The starting design was a 121-residue nanobody set against ribonuclease VapC from Betaproteobacteria. All structures and binding outcomes described here were computed, and none was measured.

Target sequence: MIAVDSSVWIDYFRGRATPHTQTLDALLDDSANELVLLDLVLMEVLRGFVHDREQRLARQRLRALPIATAGGEAVALRAADIYREQRRRGVTVRSPIDLMVAAWCVEHGCALLHGDRDFDGIEGLHAWPH

Starting nanobody: QVQLVESGGGLVQAGGSLRLSCAASGFTFKPGWMHWYRQAPGKEREWVAAITSGLLLAHYADSVKGRFTISRDNAKNTVYLQMNSLKPEDTAVYYCNVGELVGPESLENYWGQGTQVTVSS

Predicted starting complex, target first:
């Protein structure tokens, strides 16, 4: 299973051709059954659409993926530990959603496609592609 | 050796239509995002449209939105640009551009030779 960070989804829907959005595009084309969408990521992506037609289309396409709930006590505790551990390494992960996503991936053994170096060095987190 | 071959350009009167094609070959991996750009004489090259492979999401420059339609045939690695309601300001050389992931954080971009579109008033 591969989770995808909000920033990669947002860049994808905005038409920004980066290594990470092109990796996502390849997964959608060849390996969509390997993807999982976290509910917090779904919210963060959809809230950024200005025009209703574009938002409805994105919603339809995202809802075709398996959607998992990111929250819960175990994930919340892991997210707090990740924040503290990264701070000791001189990194501040400012987004609560990023912390919950990383924590969920660690707890579930799920790889994460991201383009944010703030995730580097998180114990148990496997970047896609590794 | 990656090759992009554009075709379908020509001379057309204002209000007319043309369909451009770009056939892509020679990639080590699947071509990802396919783009159309154009360059009018004495002007900088400008982006026109893009289409993704996985969801076939199309994006357009404001100047062509509603008049141009990008599509692709993934089996043929071919991208198309249907140009309707053409205006003299659409006169340009149209270029195909395709990105290829050559490493985890490494993109290479390839360009075709271009095809001339001329719209007379």
């Amino acid at each position: 299973m591969i989770a995808v960070d909000s920033s990669v989804w947002i860049d994808y829907f905005r038409g920004r051709a980066t290594p990470h959005t092109q990796t996502l595009d390849a997964l959608l084309d060849d390996s969509a059954n390997e993807l999982v969408l976290l509910d917090l990521v779904l919210m963060e992506v959809l809230r950024g659409f200005v025009h209703d037609r574009e938002q409805r289309l994105a919603r339809q396409r995202l809802r075709a993926l398996p959607i998992a709930t990111a929250g819960g006590e175990a994930v919340a505790l892991r997210a707090a530990d990740i924040y503290r551990e990264q701070r000791r390494r001189g990194v501040t992960v400012r987004s609560p959603i990023d912390l919950m996503v990383a924590a969920w991936c660690v707890e579930h053994g799920c790889a994460l496609l991201h383009g944010d170096r703030d995730f580097d060095g998180i114990e148990g987190l496997h970047a896609w592609p590794h | 050796q990656v090759q992009l071959v554009e075709s379908g350009g020509g001379l057309v009167q204002a209000g007319g239509s043309l369909r451009l094609s770009c056939a892509a070959s020679g990639f080590t991996f699947k071509p990802g995002w396919m783009h159309w750009y154009r360059q009018a004489p004495g002007k900088e090259r400008e982006w026109v449209a893009a289409i993704t492979s996985g969801l076939l999401l199309a994006h357009y420059a404001d100047s062509v939105k509603g008049r141009f339609t990008i599509s692709r045939d993934n089996a043929k690695n071919t991208v198309y640009l249907q140009m309707n309601s053409l205006k003299p300001e659409d006169t340009a050389v149209y270029y195909c551009n395709v990105g290829e992931l050559v490493g985890p954080e490494s993109l290479e971009n390839y360009w075709g030779q271009g095809t001339q579109v001329t719209v007379s008033s």

Residues are numbered sequentially along each chain, not by an antibody scheme. The nanobody's three binding loops covered a largely helical patch. In CDR1, Trp33 lay against the target's Tyr12, Gly15, Arg16, Ala17, Gln22 and Asp25, while Lys30 formed salt bridges with Asp29 and Asp30. CDR2 reached the target's Tyr12, Phe13, Leu28 and Arg61, and CDR3 rested along Thr18 to Thr23. This design was the initial reference, the running best on which each candidate was built and against which it was judged.

## Candidate 1: Trp33Val

Replacing Trp33 with valine in CDR1 gave a predicted loss. Tryptophan had spanned the target from Tyr12 to Asp25, whereas valine offered only a backbone hydrogen bond to Gln22. It was probably too short to cover that surface, and the reference stayed.

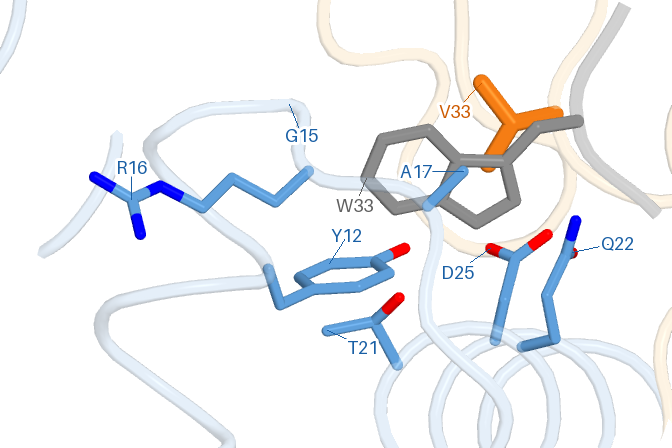
Trp33Val beside the target's Tyr12, Gln22 and Asp25, with the old side chain gray, the new one orange and target residues blue. These views use one predicted model apiece and draw its polar contacts as dashes; a bond that most other predictions lack is treated as absent in the text.

## Candidate 2: Gly54Tyr

With Gly54Tyr in CDR2, the modelled interface deteriorated sharply. Glycine had hydrogen-bonded through its backbone to the target's Asp25. The tyrosine version could not be placed reliably, so crowding is only a plausible guess. It was dropped.

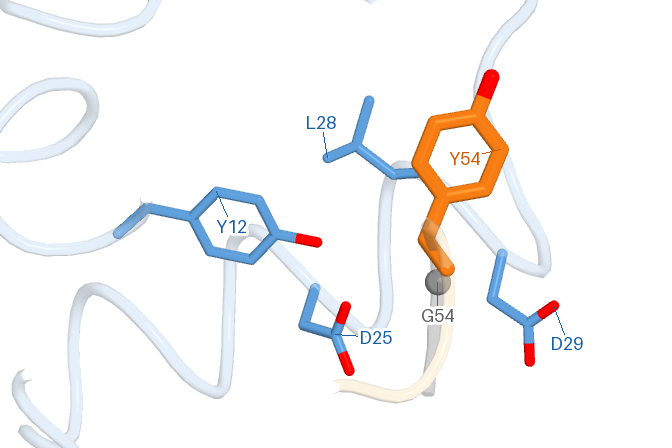
Gly54Tyr near the target's Asp25, Leu28 and Asp29.

## Candidate 3: Trp33Phe

Trp33Phe scored above the reference. Phenylalanine kept all of tryptophan's packing partners on the target, added Thr21 and made a backbone hydrogen bond to Gln22. The smaller ring seemed to settle more closely while still covering the surface. This candidate became the reference.

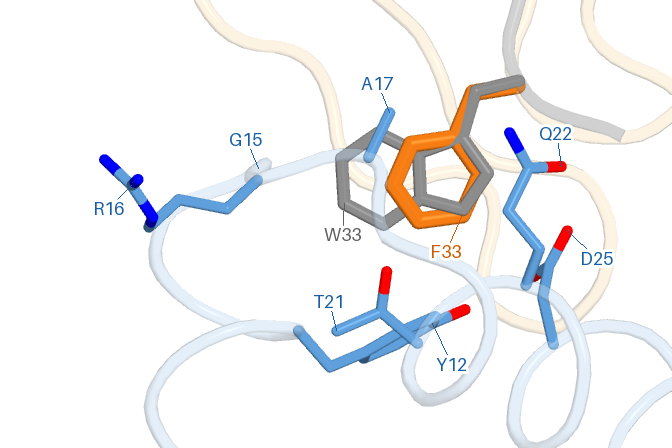
Trp33Phe among the target's Tyr12, Thr21, Gln22 and Asp25.

## Candidate 4: Leu55Glu

The CDR2 replacement Leu55Glu was predicted to diminish binding greatly. Leucine had packed against the target's Tyr12, Phe13, Leu28 and Arg61, with backbone hydrogen bonds to Tyr12 and Arg61. Glutamate retained only Leu28 and formed no salt bridge with the arginine. A charge likely suited this oily patch poorly, so leucine stayed.

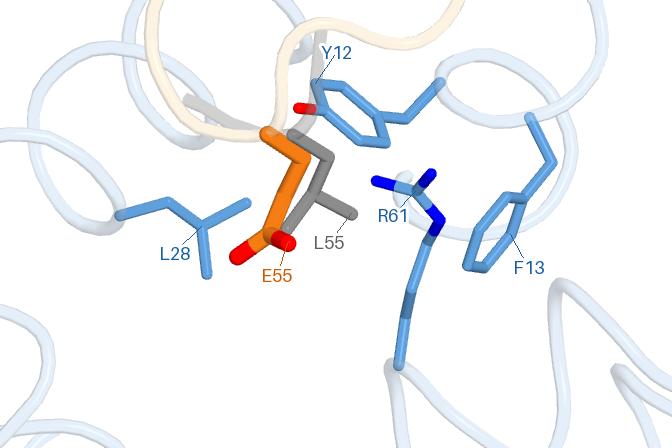
Leu55Glu with the target's Tyr12, Phe13, Leu28 and Arg61.

## Candidate 5: Leu101Ala

Leu101Ala, in CDR3, scored below the reference. Leucine had rested on the target's Pro19, Gln22 and Thr23, which alanine merely grazed. New contacts from the binder's Pro104 and Leu107 apparently could not make up for the missing bulk, and the replacement was discarded.

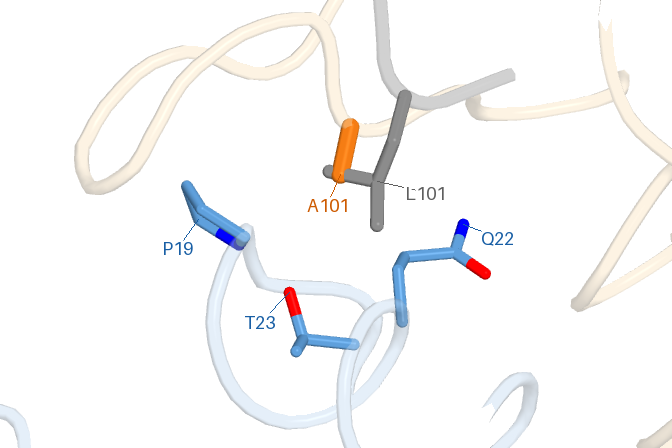
Leu101Ala facing the target's Pro19, Gln22 and Thr23.

## Candidate 6: Gly54Ala + Gly99Asn

Together, Gly54Ala and Gly99Asn produced a predicted gain. Ala54 kept the backbone hydrogen bond to the target's Asp25 and added packing on Asp25, Leu28 and Asp29. In CDR3, Asn99 packed against and hydrogen-bonded to the target's Gln22, which glycine had scarcely reached.

Both may have filled small gaps, outweighing losses such as the binder's Leu55 backbone bond to the target's Tyr12. Neither was tested alone, so the credit belongs to the pair, which entered the reference.

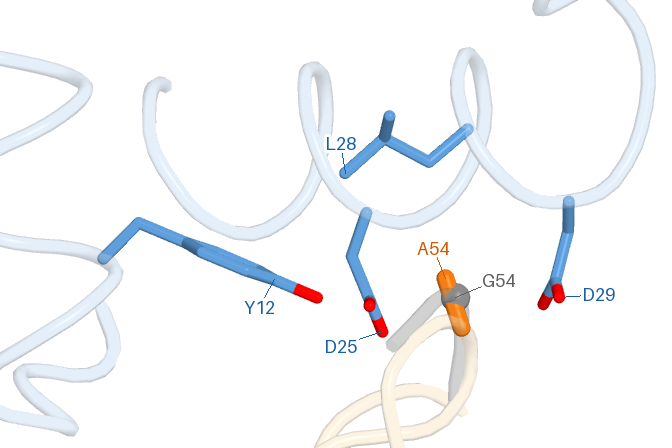
Gly54Ala beside the target's Asp25, Leu28 and Asp29.

## Candidate 7: Ala54Tyr + Pro104Trp

Combining Ala54Tyr with Pro104Trp in CDR3 brought a large predicted loss. Trp104 extended proline's contact with the target's Pro129 to Thr23, Ala26 and Leu27. Tyr54, however, no longer packed on Asp25, and the binder's Ser53 and Leu55 lost their hold on Asp29 and Leu28, respectively. The earlier tyrosine result casts suspicion on position 54, without clearing Trp104. Neither was kept.

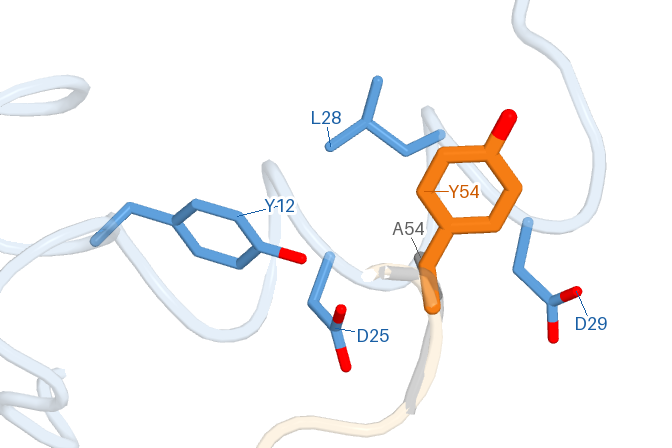
Ala54Tyr against the target's Asp25, Leu28 and Asp29.

## Candidate 8: Ala54Val

Ala54Val scored far below the reference. Valine touched the same target residues as alanine, but its surroundings shifted. The binder's Phe33 and Ser53 lost backbone hydrogen bonds, although Ser53 found another bond to Asp25, and Thr52 came off the target's Tyr12. Even a small branched side chain seemed too much here, so alanine remained.

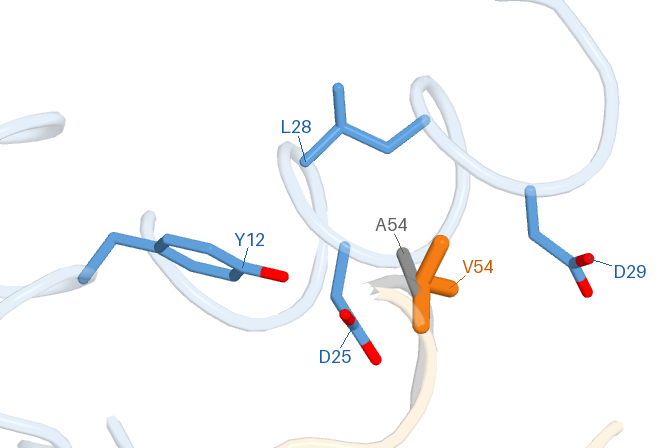
Ala54Val near the target's Tyr12, Asp25, Leu28 and Asp29.

## Candidate 9: Phe33Val

The modelled interface deteriorated severely with Phe33Val. The ring's broad footprint shrank to a faint touch on the target's Gln22, and the binder's Asn99 also let go of that glutamine. This suggested that the ring supported nearby contacts as well as making its own. Phenylalanine was retained.

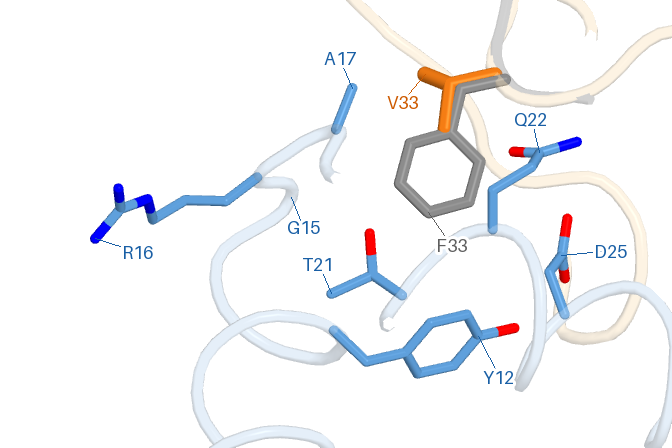
Phe33Val with the target's Tyr12, Ala17, Gln22 and Asp25.

## Candidate 10: Pro104Thr

A predicted loss followed Pro104Thr. Threonine packed on the target's Pro129 as proline had, so the local contacts explained little, though the binder's Asn99 stopped packing on Gln22. Proline's rigidity may have helped shape CDR3, and it stayed in place.

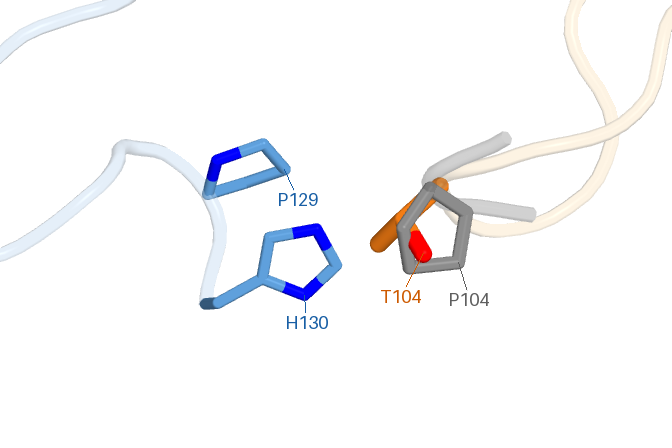
Pro104Thr next to the target's Pro129 and His130.

## Candidate 11: Ser53Ala + Leu101Tyr

Ser53Ala in CDR2, paired with Leu101Tyr, was predicted to diminish binding substantially. Without serine's hydroxyl, Ala53 lost the hydrogen bond to the target's Asp29. Tyr101 traded Thr23 for Thr18 and gained a backbone bond to Gln22, while the binder's Phe33 and Leu55 lost their backbone bonds. The missing hydroxyl, the bulkier ring or both could have been responsible. The reference was unchanged.

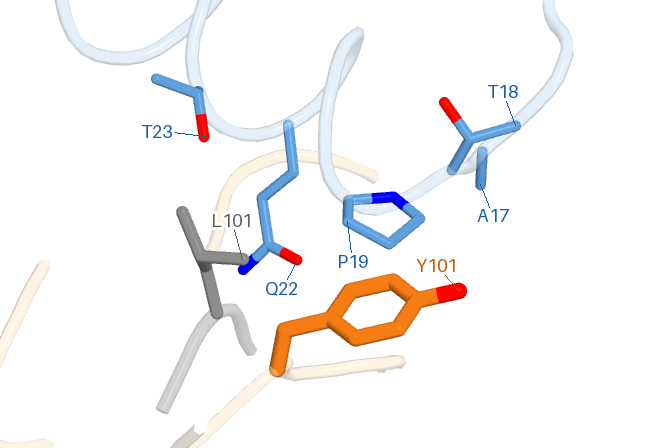
Leu101Tyr along the target's Thr18, Pro19, Gln22 and Thr23.

## Candidate 12: Leu55Trp

Leu55Trp was predicted to boost binding. Tryptophan preserved leucine's contacts with the target's Tyr12, Leu28 and Arg61 and also reached Trp9 and Phe13. A broad ring plausibly matched this aromatic patch better. Next door, the binder's Ala54 gave up packing on Asp25 and Asp29 but gained a backbone bond to Tyr12. This became the new reference.

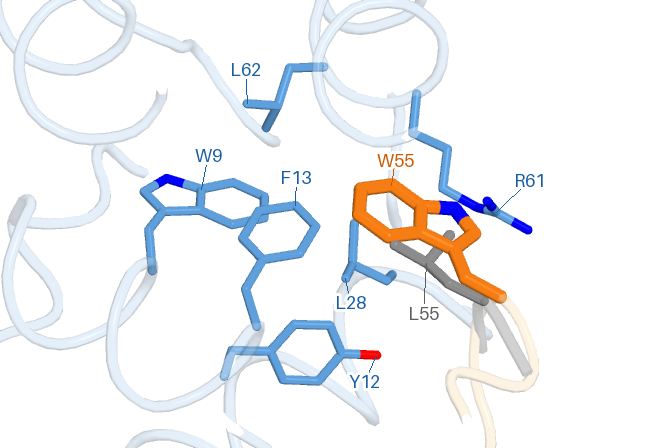
Leu55Trp among the target's Trp9, Tyr12, Phe13, Leu28 and Arg61.

## Candidate 13: Lys30Ala

Lys30Ala, in CDR1, scored about level with the reference. The salt bridges to the target's Asp29 and Asp30 vanished, and alanine found no lasting partner. Such charge pairs often contribute little when water competes for them, which may have applied here. The reference kept its lysine.

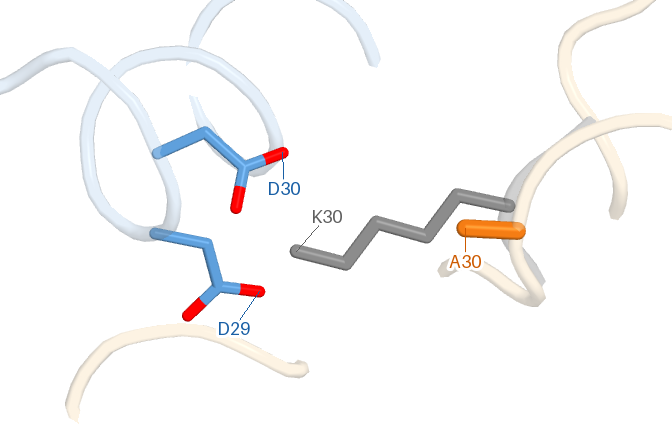
Lys30Ala opposite the target's Asp29 and Asp30.

## Candidate 14: Lys30Ser

Predicted binding was essentially unchanged by Lys30Ser. Serine likewise gave up the target's Asp29 and Asp30 and held nothing in their place, reinforcing the inference that these salt bridges were dispensable. With no advantage, it was not adopted.

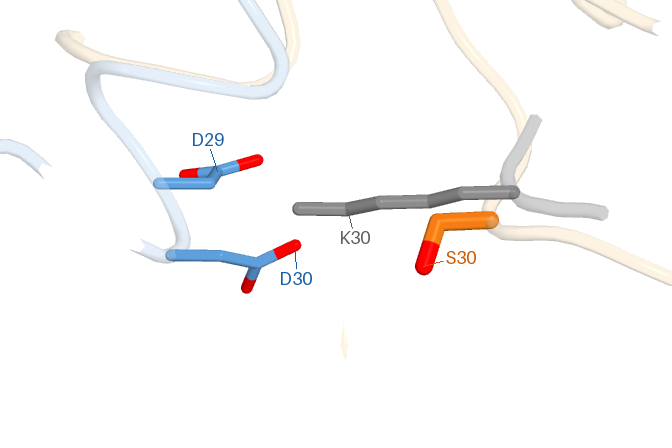
Lys30Ser facing the target's Asp29 and Asp30.

## Candidate 15: Gly32Ser

Gly32Ser in CDR1 led to a predicted loss. Where glycine had only brushed the target, serine packed on Gln22 and hydrogen-bonded to Asp25. Yet the binder's neighboring Phe33 lost its backbone bond to Gln22, so the added contacts may have come at the cost of the loop's fit. Glycine stayed.

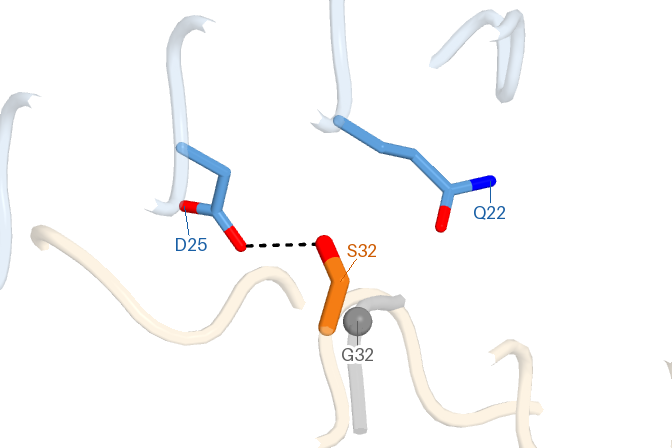
Gly32Ser beside the target's Gln22 and Asp25.

## Candidate 16: Phe33Ile

With Phe33Ile, the candidate scored below the reference. Isoleucine held on to the target's Gln22, backbone bond included, but missed the ring's other partners. Hydrophobicity alone did not seem to substitute for a flat, wide side chain, and the replacement was set aside.

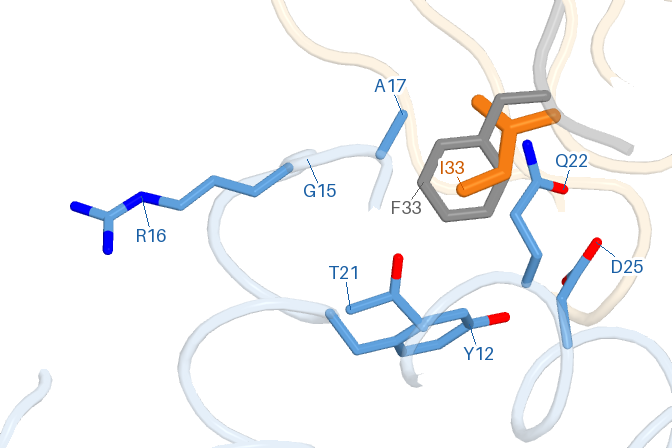
Phe33Ile with the target's Tyr12, Thr21, Gln22 and Asp25.

## Candidate 17: Phe33Leu + Leu57Ala

The modelled interface deteriorated when Phe33Leu was joined by Leu57Ala in CDR2. Leu33 kept part of the ring's footprint but lost the target's Tyr12, Arg16 and Thr21. Ala57 left Tyr12 and Phe13 and hardly reached Arg61. Both thinned the packing around Tyr12, a likely cause, though their effects could not be separated. Neither was carried forward.

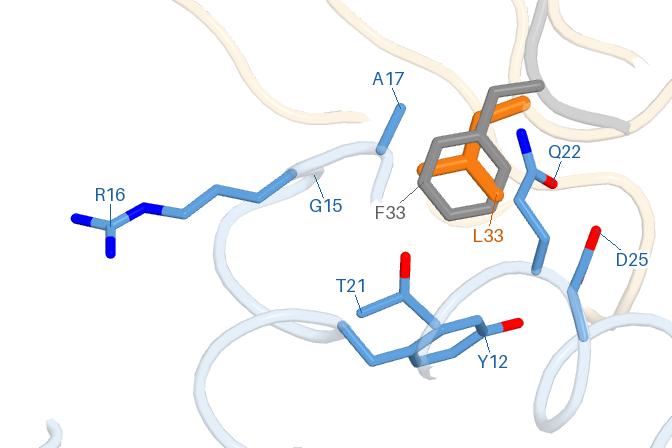
Phe33Leu near the target's Tyr12, Gly15, Ala17, Gln22 and Asp25.

## The resulting design

The best design was candidate 12, carrying Trp33Phe + Gly54Ala + Leu55Trp + Gly99Asn. It scored far above the starting nanobody, with a confidently predicted interface.

Final nanobody: QVQLVESGGGLVQAGGSLRLSCAASGFTFKPGFMHWYRQAPGKEREWVAAITSAWLLAHYADSVKGRFTISRDNAKNTVYLQMNSLKPEDTAVYYCNVNELVGPESLENYWGQGTQVTVSS

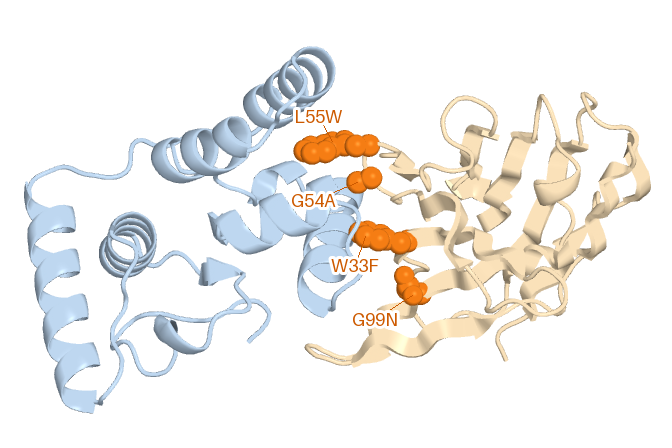
The whole final complex, with the target pale blue, the binder pale orange and side chains that differ from the start as orange spheres.

## What this target wants

The predictions favored aromatic side chains at two binder positions: phenylalanine at 33, spanning the target's Tyr12 to Asp25, and tryptophan at 55, against Trp9, Tyr12, Phe13, Leu28 and Arg61. Around these, they favored leucine at 101, proline at 104, glycine at 32, and alanine at 54 together with an asparagine at 99 that bonded to the target's Gln22. The binder's Ser53 and Leu57 are sensible to keep, though each was changed only as part of a pair. Position 30 tolerated losing its charge.

The modelled results argued against aliphatic side chains at 33, a negative charge at 55, trimming 101 to alanine and going beyond alanine's size at 54. Extra contacts tended to disappoint when they unsettled the backbone hydrogen bonds close by.